# Designing a minibinder for a YdhG-like protein

The target was a YdhG-like domain-containing protein from Chitinophagaceae.

Target sequence: MRGRVKSLHVKTIDEYIAAFPEPMQRVLSQIRETIHATAPPGVREAIRYSMPTFIFYGNLVHFAAFKHHIGFYPAPVGVEEFREELSGYRTGKGSVQFPLDEPMPLDLIARIVQYRVEQNRRNPTGNPPWYKPGIT

Starting binder sequence: SVEETMEEARKTFEEAKKEFEEKLSKFKKGELTEKDMEILIEKIDAIIRVFVAIRAKTKSDKLTKLLAEQLWILYDMIMQIFAAIQKARNQ

Backbone model:
């Protein structure tokens, strides 16, 4: 029973992380801290699609814990700059798996976040950080 | 039962995958709107919520493994939809 995620009622990244055993909590916290260290001021946290989510001009990145890996979304699959670094991981068309039995590639995660920040600045999928809907 | 749950999960997943493939193709051809794709995201998200809940409750290793693989693919589908929308807006 311990260490199972009840994500139907998880509303924060704190709550998501707290639902896992200590070794997983460390990995999840490292990823969270790396994203905060990389993303500009104004990045926000959320839970979307039952995943830890970062928001900056729309959805920025997501990650989820699995038994043997971290899923990271989106991954820059098909981007030449990242081709060699991603070739060592299992990927979908916009996703990557980082195995838990290997060191977490925090430098790669940071560079993906930087790439995503620039994508969202150029082609926003959501409101800028200062925008608040419904205020007139 | 676990076996009945696994069969339902497989059926639900395959139906979602088929709808995703059809609608993504139509969207890329300009035959669907962003609103149509947002509705598809909501359907996929509803399935994700159900699968996450089942995974949290089950003690079956087989069901856990099945749902983990299906969830990873469902998340990837959502990312592909967002990428397609972003590309269309850039044009």
């Amino acid at each position: 029973m311990r260490g199972r995620v009840k994500s139907l009622h998880v509303k924060t990244i704190d709550e998501y992380i707290a639902a896992f055993p200590e070794p997983m909590q460390r990995v999840l916290s490292q990823i969270r801290e790396t994203i905060h260290a990389t993303a500009p001021p104004g990045v926000r946290e959320a839970i979307r699609y039952s995943m830890p989510t970062f928001i900056f001009y729309g959805n920025l990145v997501h990650f989820a814990a699995f038994k043997h890996h971290i899923g990271f979304y989106p991954a820059p699959v098909g981007v030449e700059e990242f081709r060699e670094e991603l070739s060592g991981y299992r990927t979908g068309k916009g996703s990557v798996q980082f195995p838990l039995d290997e060191p977490m590639p925090l430098d790669l995660i940071a560079r993906i976040v930087q790439y995503r920040v620039e994508q969202n600045r150029r082609n926003p999928t959501g409101n800028p950080p200062w925008y608040k809907p419904g205020i007139t | 039962s676990v076996e009945e749950t696994m069969e339902e999960a497989r059926k639900t997943f395959e139906e979602a995958k088929k709808e995703f493939e059809e609608k993504l193709s139509k969207f890329k051809k300009g035959e669907l709107t962003e609103k149509d794709m947002e509705i598809l995201i909501e359907k996929i998200d509803a399935i994700i919520r159900v699968f996450v809940a089942i995974r949290a409750k089950t003690k079956s290793d087989k069901l856990t493994k099945l749902l983990a693989e299906q969830l990873w693919i469902l998340y990837d589908m959502i990312m592909q939809i967002f990428a397609a929308i972003q590309k269309a807006r850039n044009q």

Every structure and binding outcome described here was computed rather than measured.

Trial 1. The first mutation evaluated was p.Ile41Tyr, in the binder's second helix, and this variant was predicted to bind far more weakly than the baseline, at that point the starting design. Ile41 had rested against target Tyr49, but with tyrosine in its place no reliable complex emerged. The larger, more polar ring probably fitted poorly there. The mutation was dropped.

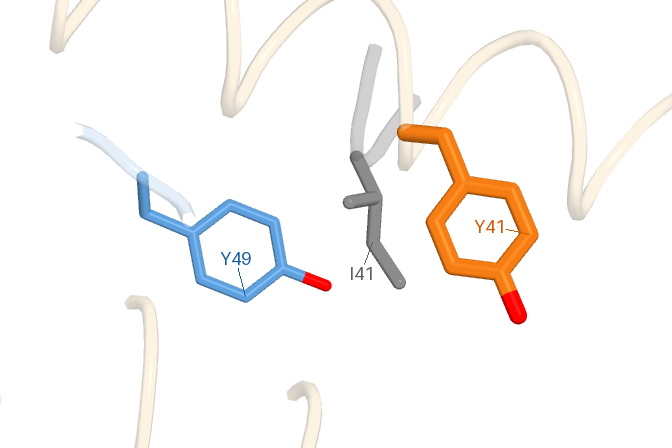
The p.Ile41Tyr variant laid onto the earlier pose near target Tyr49, with the old side chain in gray, the new one in orange and the target in blue. Throughout, dashed lines are the polar contacts of just the one model drawn; the description keeps to bonds found in a majority of the models.

Trial 2. If the binder was edited by p.Glu38Phe, also in helix 2, it was expected to bind more strongly. Neither glutamate nor phenylalanine made steady contact with the target, so direct contacts did not explain the gain. Elsewhere, binder Ile48 settled against target Tyr49 and binder Gln86 gained a hydrogen bond to target Asn120, suggesting an indirect effect on how the helices sat. This became the baseline.

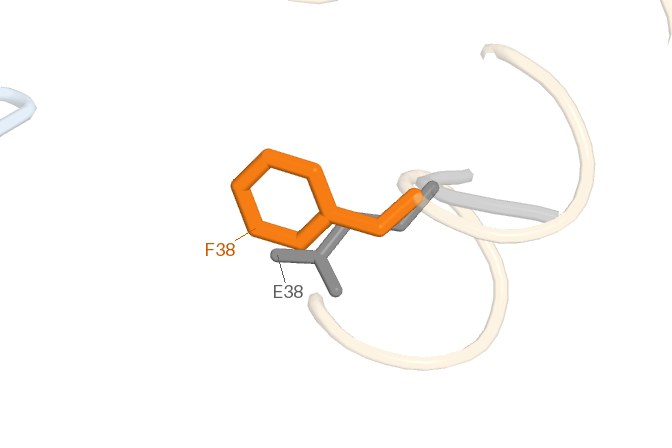
The p.Glu38Phe mutation, with no target residue close enough to draw.

Trial 3. Introducing p.Arg49Lys and p.Ala56Arg together in helix 2 gave a predicted improvement in binding. Binder position 49 only grazed target Ser50 with either side chain. Ala56 had no stable partner in the baseline, whereas the longer arginine reached target Val5. That reach may have helped, but the trial could not divide the credit between the mutations. Both were carried forward.

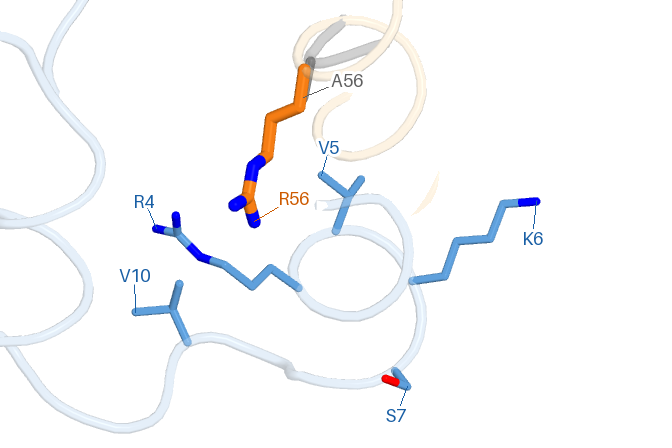
The p.Ala56Arg mutation beside target Arg4, Val5, Lys6, Ser7 and Val10.

Trial 4. The model's output for p.Met79Lys with p.Gln86Thr, both in helix 3, was severely impaired binding. Binder Met79 had nestled among target His62, Tyr73 and Pro74, while binder Gln86 had hydrogen-bonded to target Asn120 and the backbone of Asn123. The variant could not be placed on the target with confidence. Putting a charge among those rings and shortening a hydrogen-bonding side chain were both plausible costs. Neither mutation was kept.

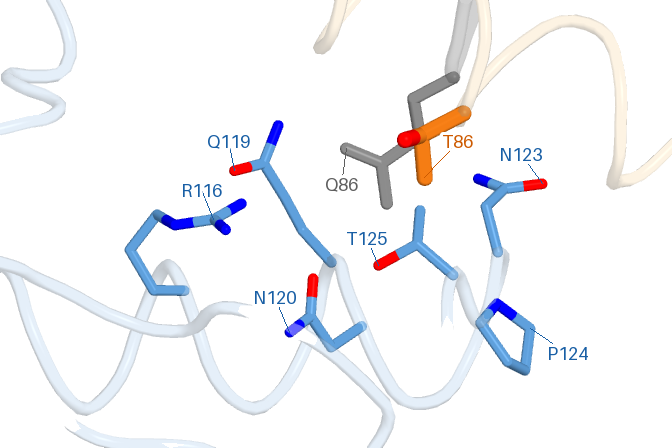
The p.Gln86Thr mutation, laid onto the earlier pose, near target Arg116, Gln119, Asn120, Asn123, Pro124 and Thr125.

Trial 5. Carrying p.Gln86Thr alone, the binder formed a modelled interaction that was weaker than the baseline's. Threonine lost glutamine's hydrogen bonds and only brushed target Asn123 and Thr125, against which glutamine had packed. It was presumably too short to reach its partners. The decline was smaller than in trial 4, implying that Lys79 had added to the damage there. Gln86 stayed.

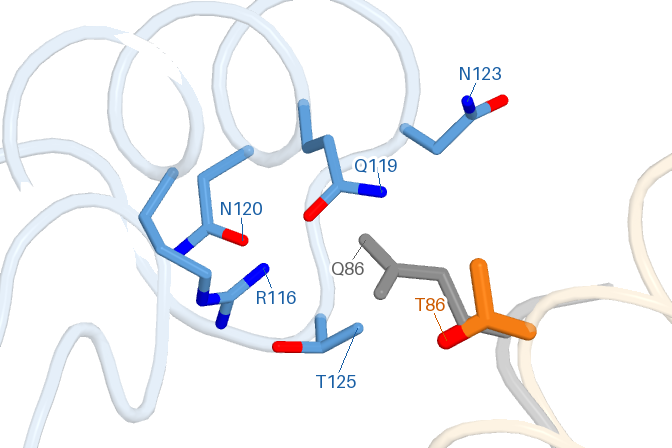
The p.Gln86Thr mutation facing target Arg116, Gln119, Asn120, Asn123 and Thr125.

Trial 6. Per the prediction, p.Trp72Tyr in helix 3 appeared to compromise binding. Tryptophan had spread across target Phe66, Tyr73, Ser95, Gln97 and the loop from Arg90 to Gly92. Tyrosine added a hydrogen bond to Ser95 but let go of that stretch of loop. The broad surface of the indole ring seemed to be worth more than the new bond, and Trp72 was retained.

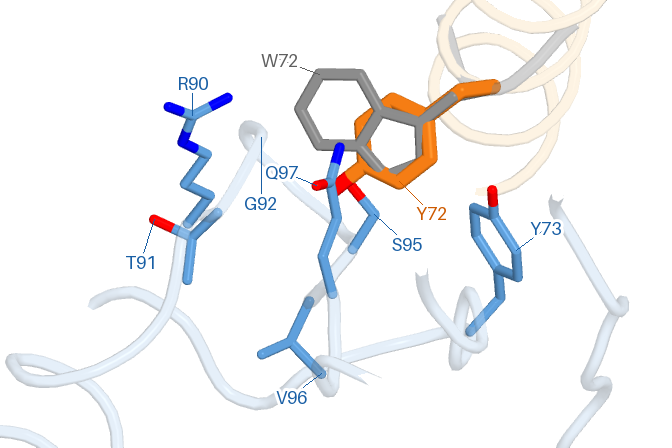
The p.Trp72Tyr mutation among target Tyr73, Arg90, Thr91, Gly92, Ser95, Val96 and Gln97.

Trial 7. Evaluated next was p.Asp45His in helix 2, and this binder was computed to bind far more weakly than the baseline. Histidine kept aspartate's contact with target Tyr49 and added hydrogen bonds to target Ser50, while binder Trp72 gained one to target Ser95. However, binder Ile48, Ala68 and Asp76 lost their packing against target Tyr49, Phe66 and Gly94, respectively. The bulkier ring may have nudged the wider interface out of position. The mutation was discarded.

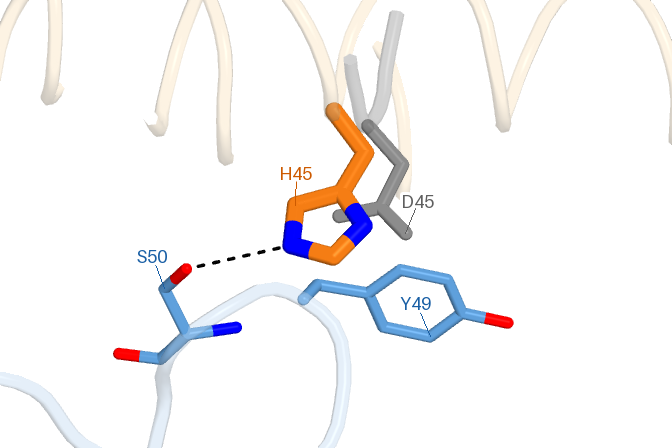
The p.Asp45His mutation next to target Tyr49 and Ser50.

Trial 8. If the binder was edited by p.Phe82Ser in helix 3, it was predicted to bind much less strongly. Phe82 had lain against target Tyr49, and the serine variant had no dependable bound structure. A small polar side chain likely could not replace the aromatic cover over that tyrosine. The baseline stood.

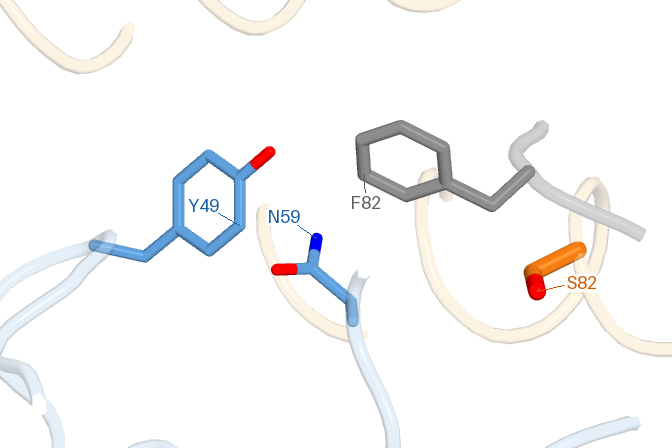
The p.Phe82Ser mutation with target Tyr49 and Asn59.

Trial 9. Introducing p.Gln80Tyr in helix 3 brought a steep decline in predicted binding. Both side chains leaned on target Lys93, and the only contact lost was the packing of binder Asp76 against target Gly94. The rigid ring may have disturbed that loop, though the contacts did not account for so large a drop. Gln80 remained.

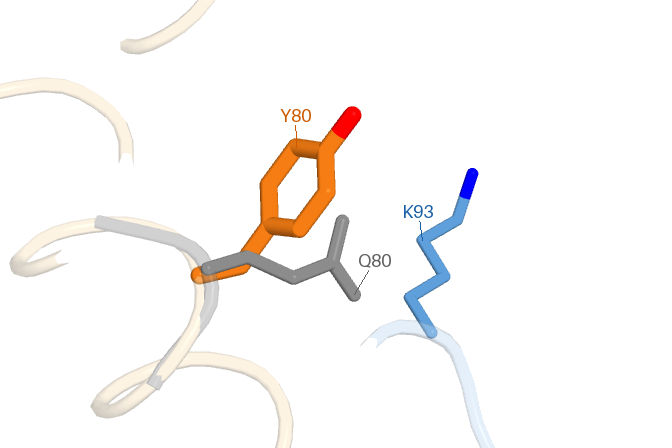
The p.Gln80Tyr mutation beside target Lys93.

Trial 10. For p.Lys49Leu in helix 2 with p.Tyr75Asp in helix 3, the model returned greatly impaired binding. Binder Lys49 had only skimmed target Ser50, but binder Tyr75 had sat against target Met51, Phe66 and Tyr73. No convincing complex was found for the variant. A short, negatively charged aspartate on that largely nonpolar patch was the likelier cause, although neither mutation was tested alone. Both were dropped.

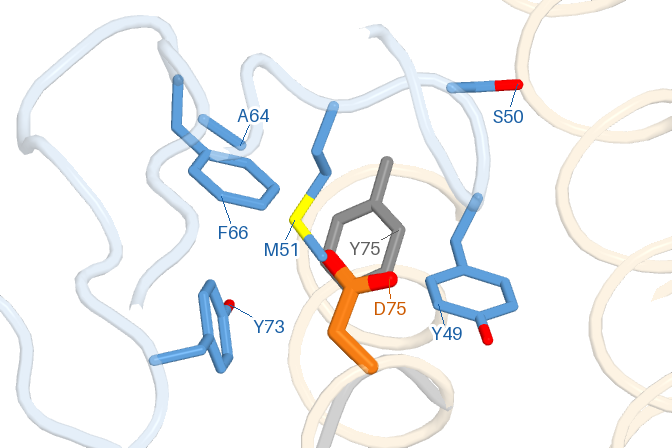
The p.Tyr75Asp mutation, laid onto the earlier pose, among target Tyr49, Ser50, Met51, Ala64, Phe66 and Tyr73.

Trial 11. Carrying p.Ile48Leu in helix 2 and p.Met79Phe in helix 3, the binder formed a weaker predicted interaction than the baseline did. Leu48 still met target Tyr49, and Phe79 added target Met51 to methionine's former partners. Binder Lys57 and Tyr75 also picked up contacts, but binder Gln86 lost its hydrogen bond to target Asn120, and binder Ala68 and Asp76 no longer packed against target Phe66 and Gly94. The new shapes perhaps shifted the binder, with neither mutation separately to blame. The pair was set aside.

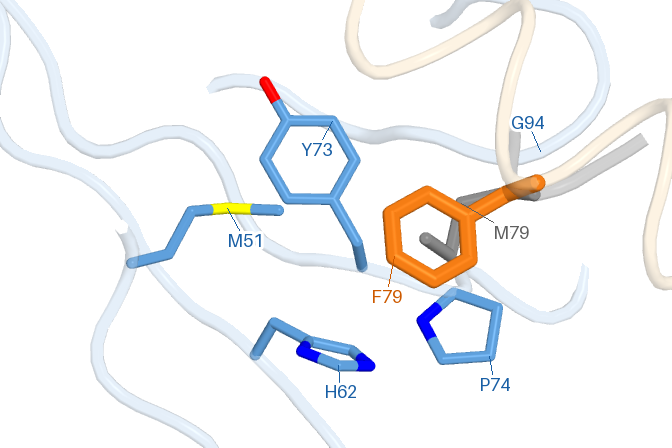
The p.Met79Phe mutation with target Met51, His62, Tyr73, Pro74 and Gly94.

Trial 12. In the calculations, p.Arg56Phe in helix 2 appeared to be about neutral. Phenylalanine exchanged arginine's contact with target Val5 for target Leu8 and Phe20, and binder Val52 also reached Leu8. One set of contacts near the target's N-terminus seemed roughly as useful as the other. The baseline kept Arg56.

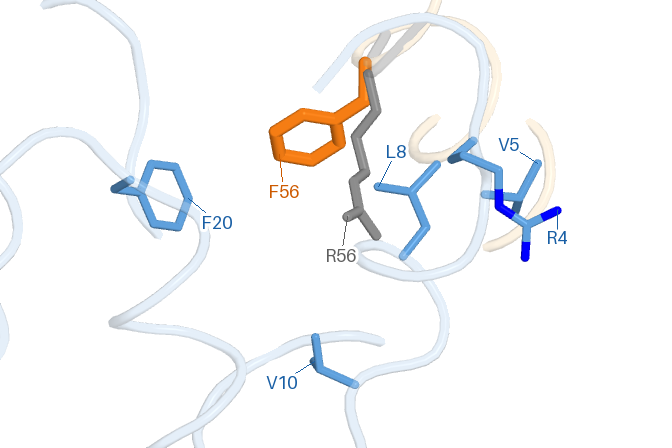
The p.Arg56Phe mutation near target Arg4, Val5, Leu8, Val10 and Phe20.

Trial 13. When p.Tyr75Arg in helix 3 was evaluated, the binder was predicted to bind more strongly than the baseline. Arginine gave up tyrosine's contact with target Phe66, kept those with Met51 and Tyr73, and hydrogen-bonded to the backbone of target Tyr49 and Ser50. Binder Val52 and Lys57 gained contacts with target Ser50 and Leu8, and binder Trp72 formed a hydrogen bond to target Ser95. Unlike the aspartate of trial 10, arginine offered a long stem for packing and a tip that donates hydrogen bonds, which probably suited this site. It joined the baseline.

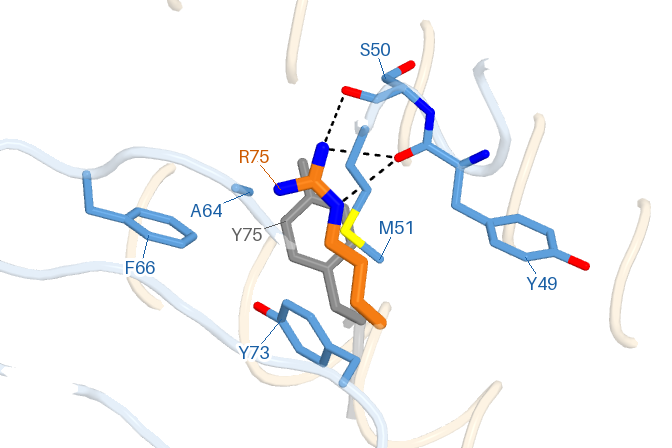
The p.Tyr75Arg mutation among target Tyr49, Ser50, Met51, Ala64, Phe66 and Tyr73.

Trial 14. If the binder was edited by p.Arg56Ala, restoring the original residue, it was expected to bind about as strongly. Arginine by now made only glancing contact with target Ser7 and Leu8, and alanine just brushed Ser7. Binder Val52 and Lys57 lost their new contacts at no evident cost. As in trial 12, position 56 looked tolerant, and the baseline was unchanged.

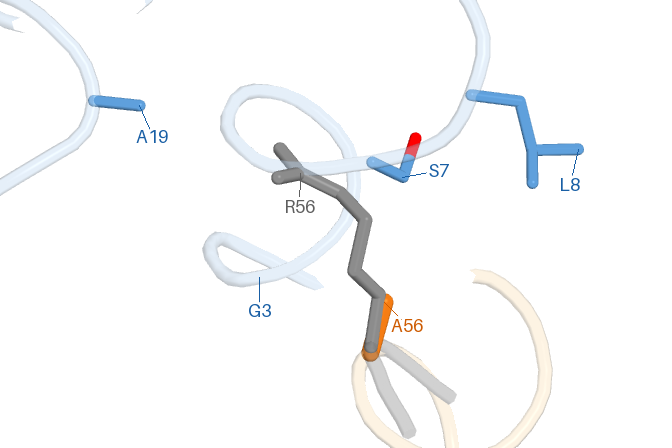
The p.Arg56Ala mutation near target Gly3, Ser7, Leu8 and Ala19.

Trial 15. Introducing p.Arg75Tyr and p.Ile78Val in helix 3 produced a decline in modelled binding. Tyr75 and binder Trp72 regained target Phe66, but arginine's backbone hydrogen bonds disappeared, as did the bond between Trp72 and target Ser95 and some packing by binder Val52 and Asp76. Val78, like isoleucine, touched target Tyr49. Trial 13 suggested that losing arginine mattered, while valine's share remained unknown. Neither mutation was adopted.

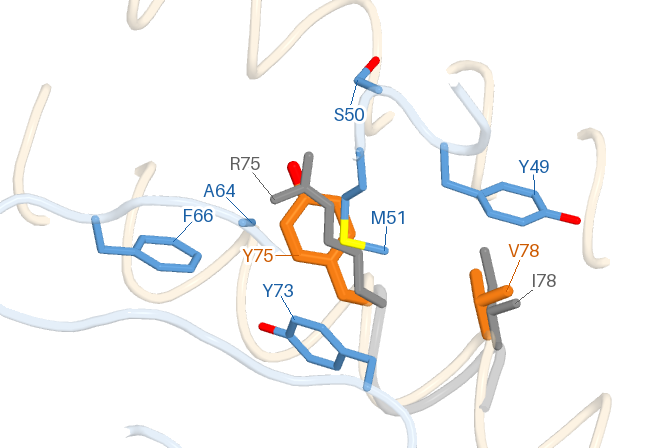
The p.Arg75Tyr and p.Ile78Val mutations with target Tyr49, Ser50, Met51, Ala64, Phe66 and Tyr73.

Trial 16. The model's output for p.Lys35Glu in helix 2 was impaired binding. Neither residue had a lasting contact with the target, and the only loss was between binder Lys57 and target Leu8. That contact had vanished harmlessly in trial 14, so it explained little. Reversing the charge may have acted at a distance or on the binder's own fold. Lys35 was kept.

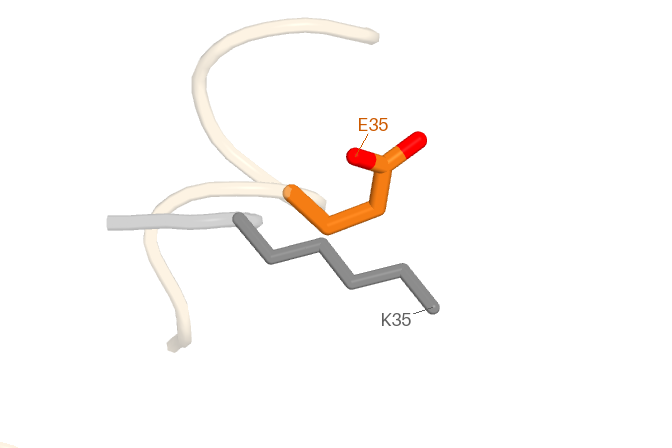
The p.Lys35Glu mutation, with no target residue near enough to show.

The best design was the one from trial 13, carrying p.Glu38Phe, p.Arg49Lys, p.Ala56Arg and p.Tyr75Arg. It was predicted to bind far better than the starting design, and its interface was modelled with confidence.

Final binder sequence: SVEETMEEARKTFEEAKKEFEEKLSKFKKGELTEKDMFILIEKIDAIIKVFVAIRRKTKSDKLTKLLAEQLWILRDMIMQIFAAIQKARNQ

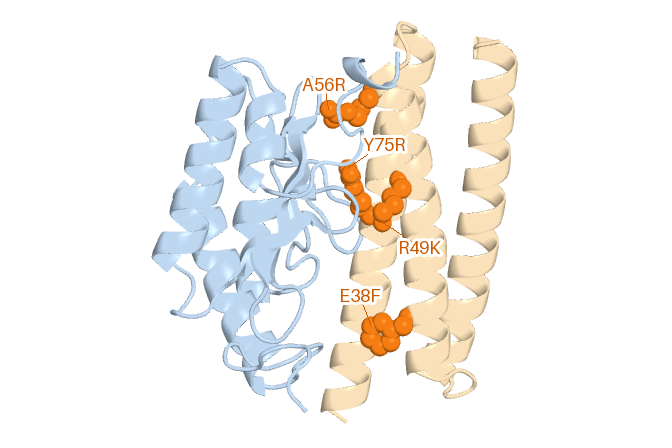
The whole final complex, with the target in pale blue, the binder in pale orange and the side chains that differ from the start as orange spheres.

The predictions favored a binder whose third helix carried most of the interface. That meant a broad tryptophan at 72 against the target's Arg90 to Gly92 stretch, an arginine at 75 reaching the backbone of target Tyr49 and Ser50, a flexible, nonpolar methionine at 79, and a glutamine at 86 long enough to hydrogen-bond to target Asn120 and Asn123. Binder Asp76 hydrogen-bonded to the target's Lys93 to Ser95 loop and binder Glu69 formed a salt bridge with target Arg90, though neither was varied. Around target Tyr49, the favored design held hydrophobic side chains at binder positions 41, 48, 78 and 82, alongside Asp45.

Away from direct contact, the predictions preferred phenylalanine at binder position 38 and lysine at 35 over glutamate, while position 56, at the edge, accepted quite different side chains. They argued against putting tyrosine at 41 or 80 or histidine at 45, against shrinking 72, 82 or 86, and, less certainly, against lysine at 79 or aspartate at 75. A new hydrogen bond was not enough by itself: it seemed to help only when the surrounding packing largely survived.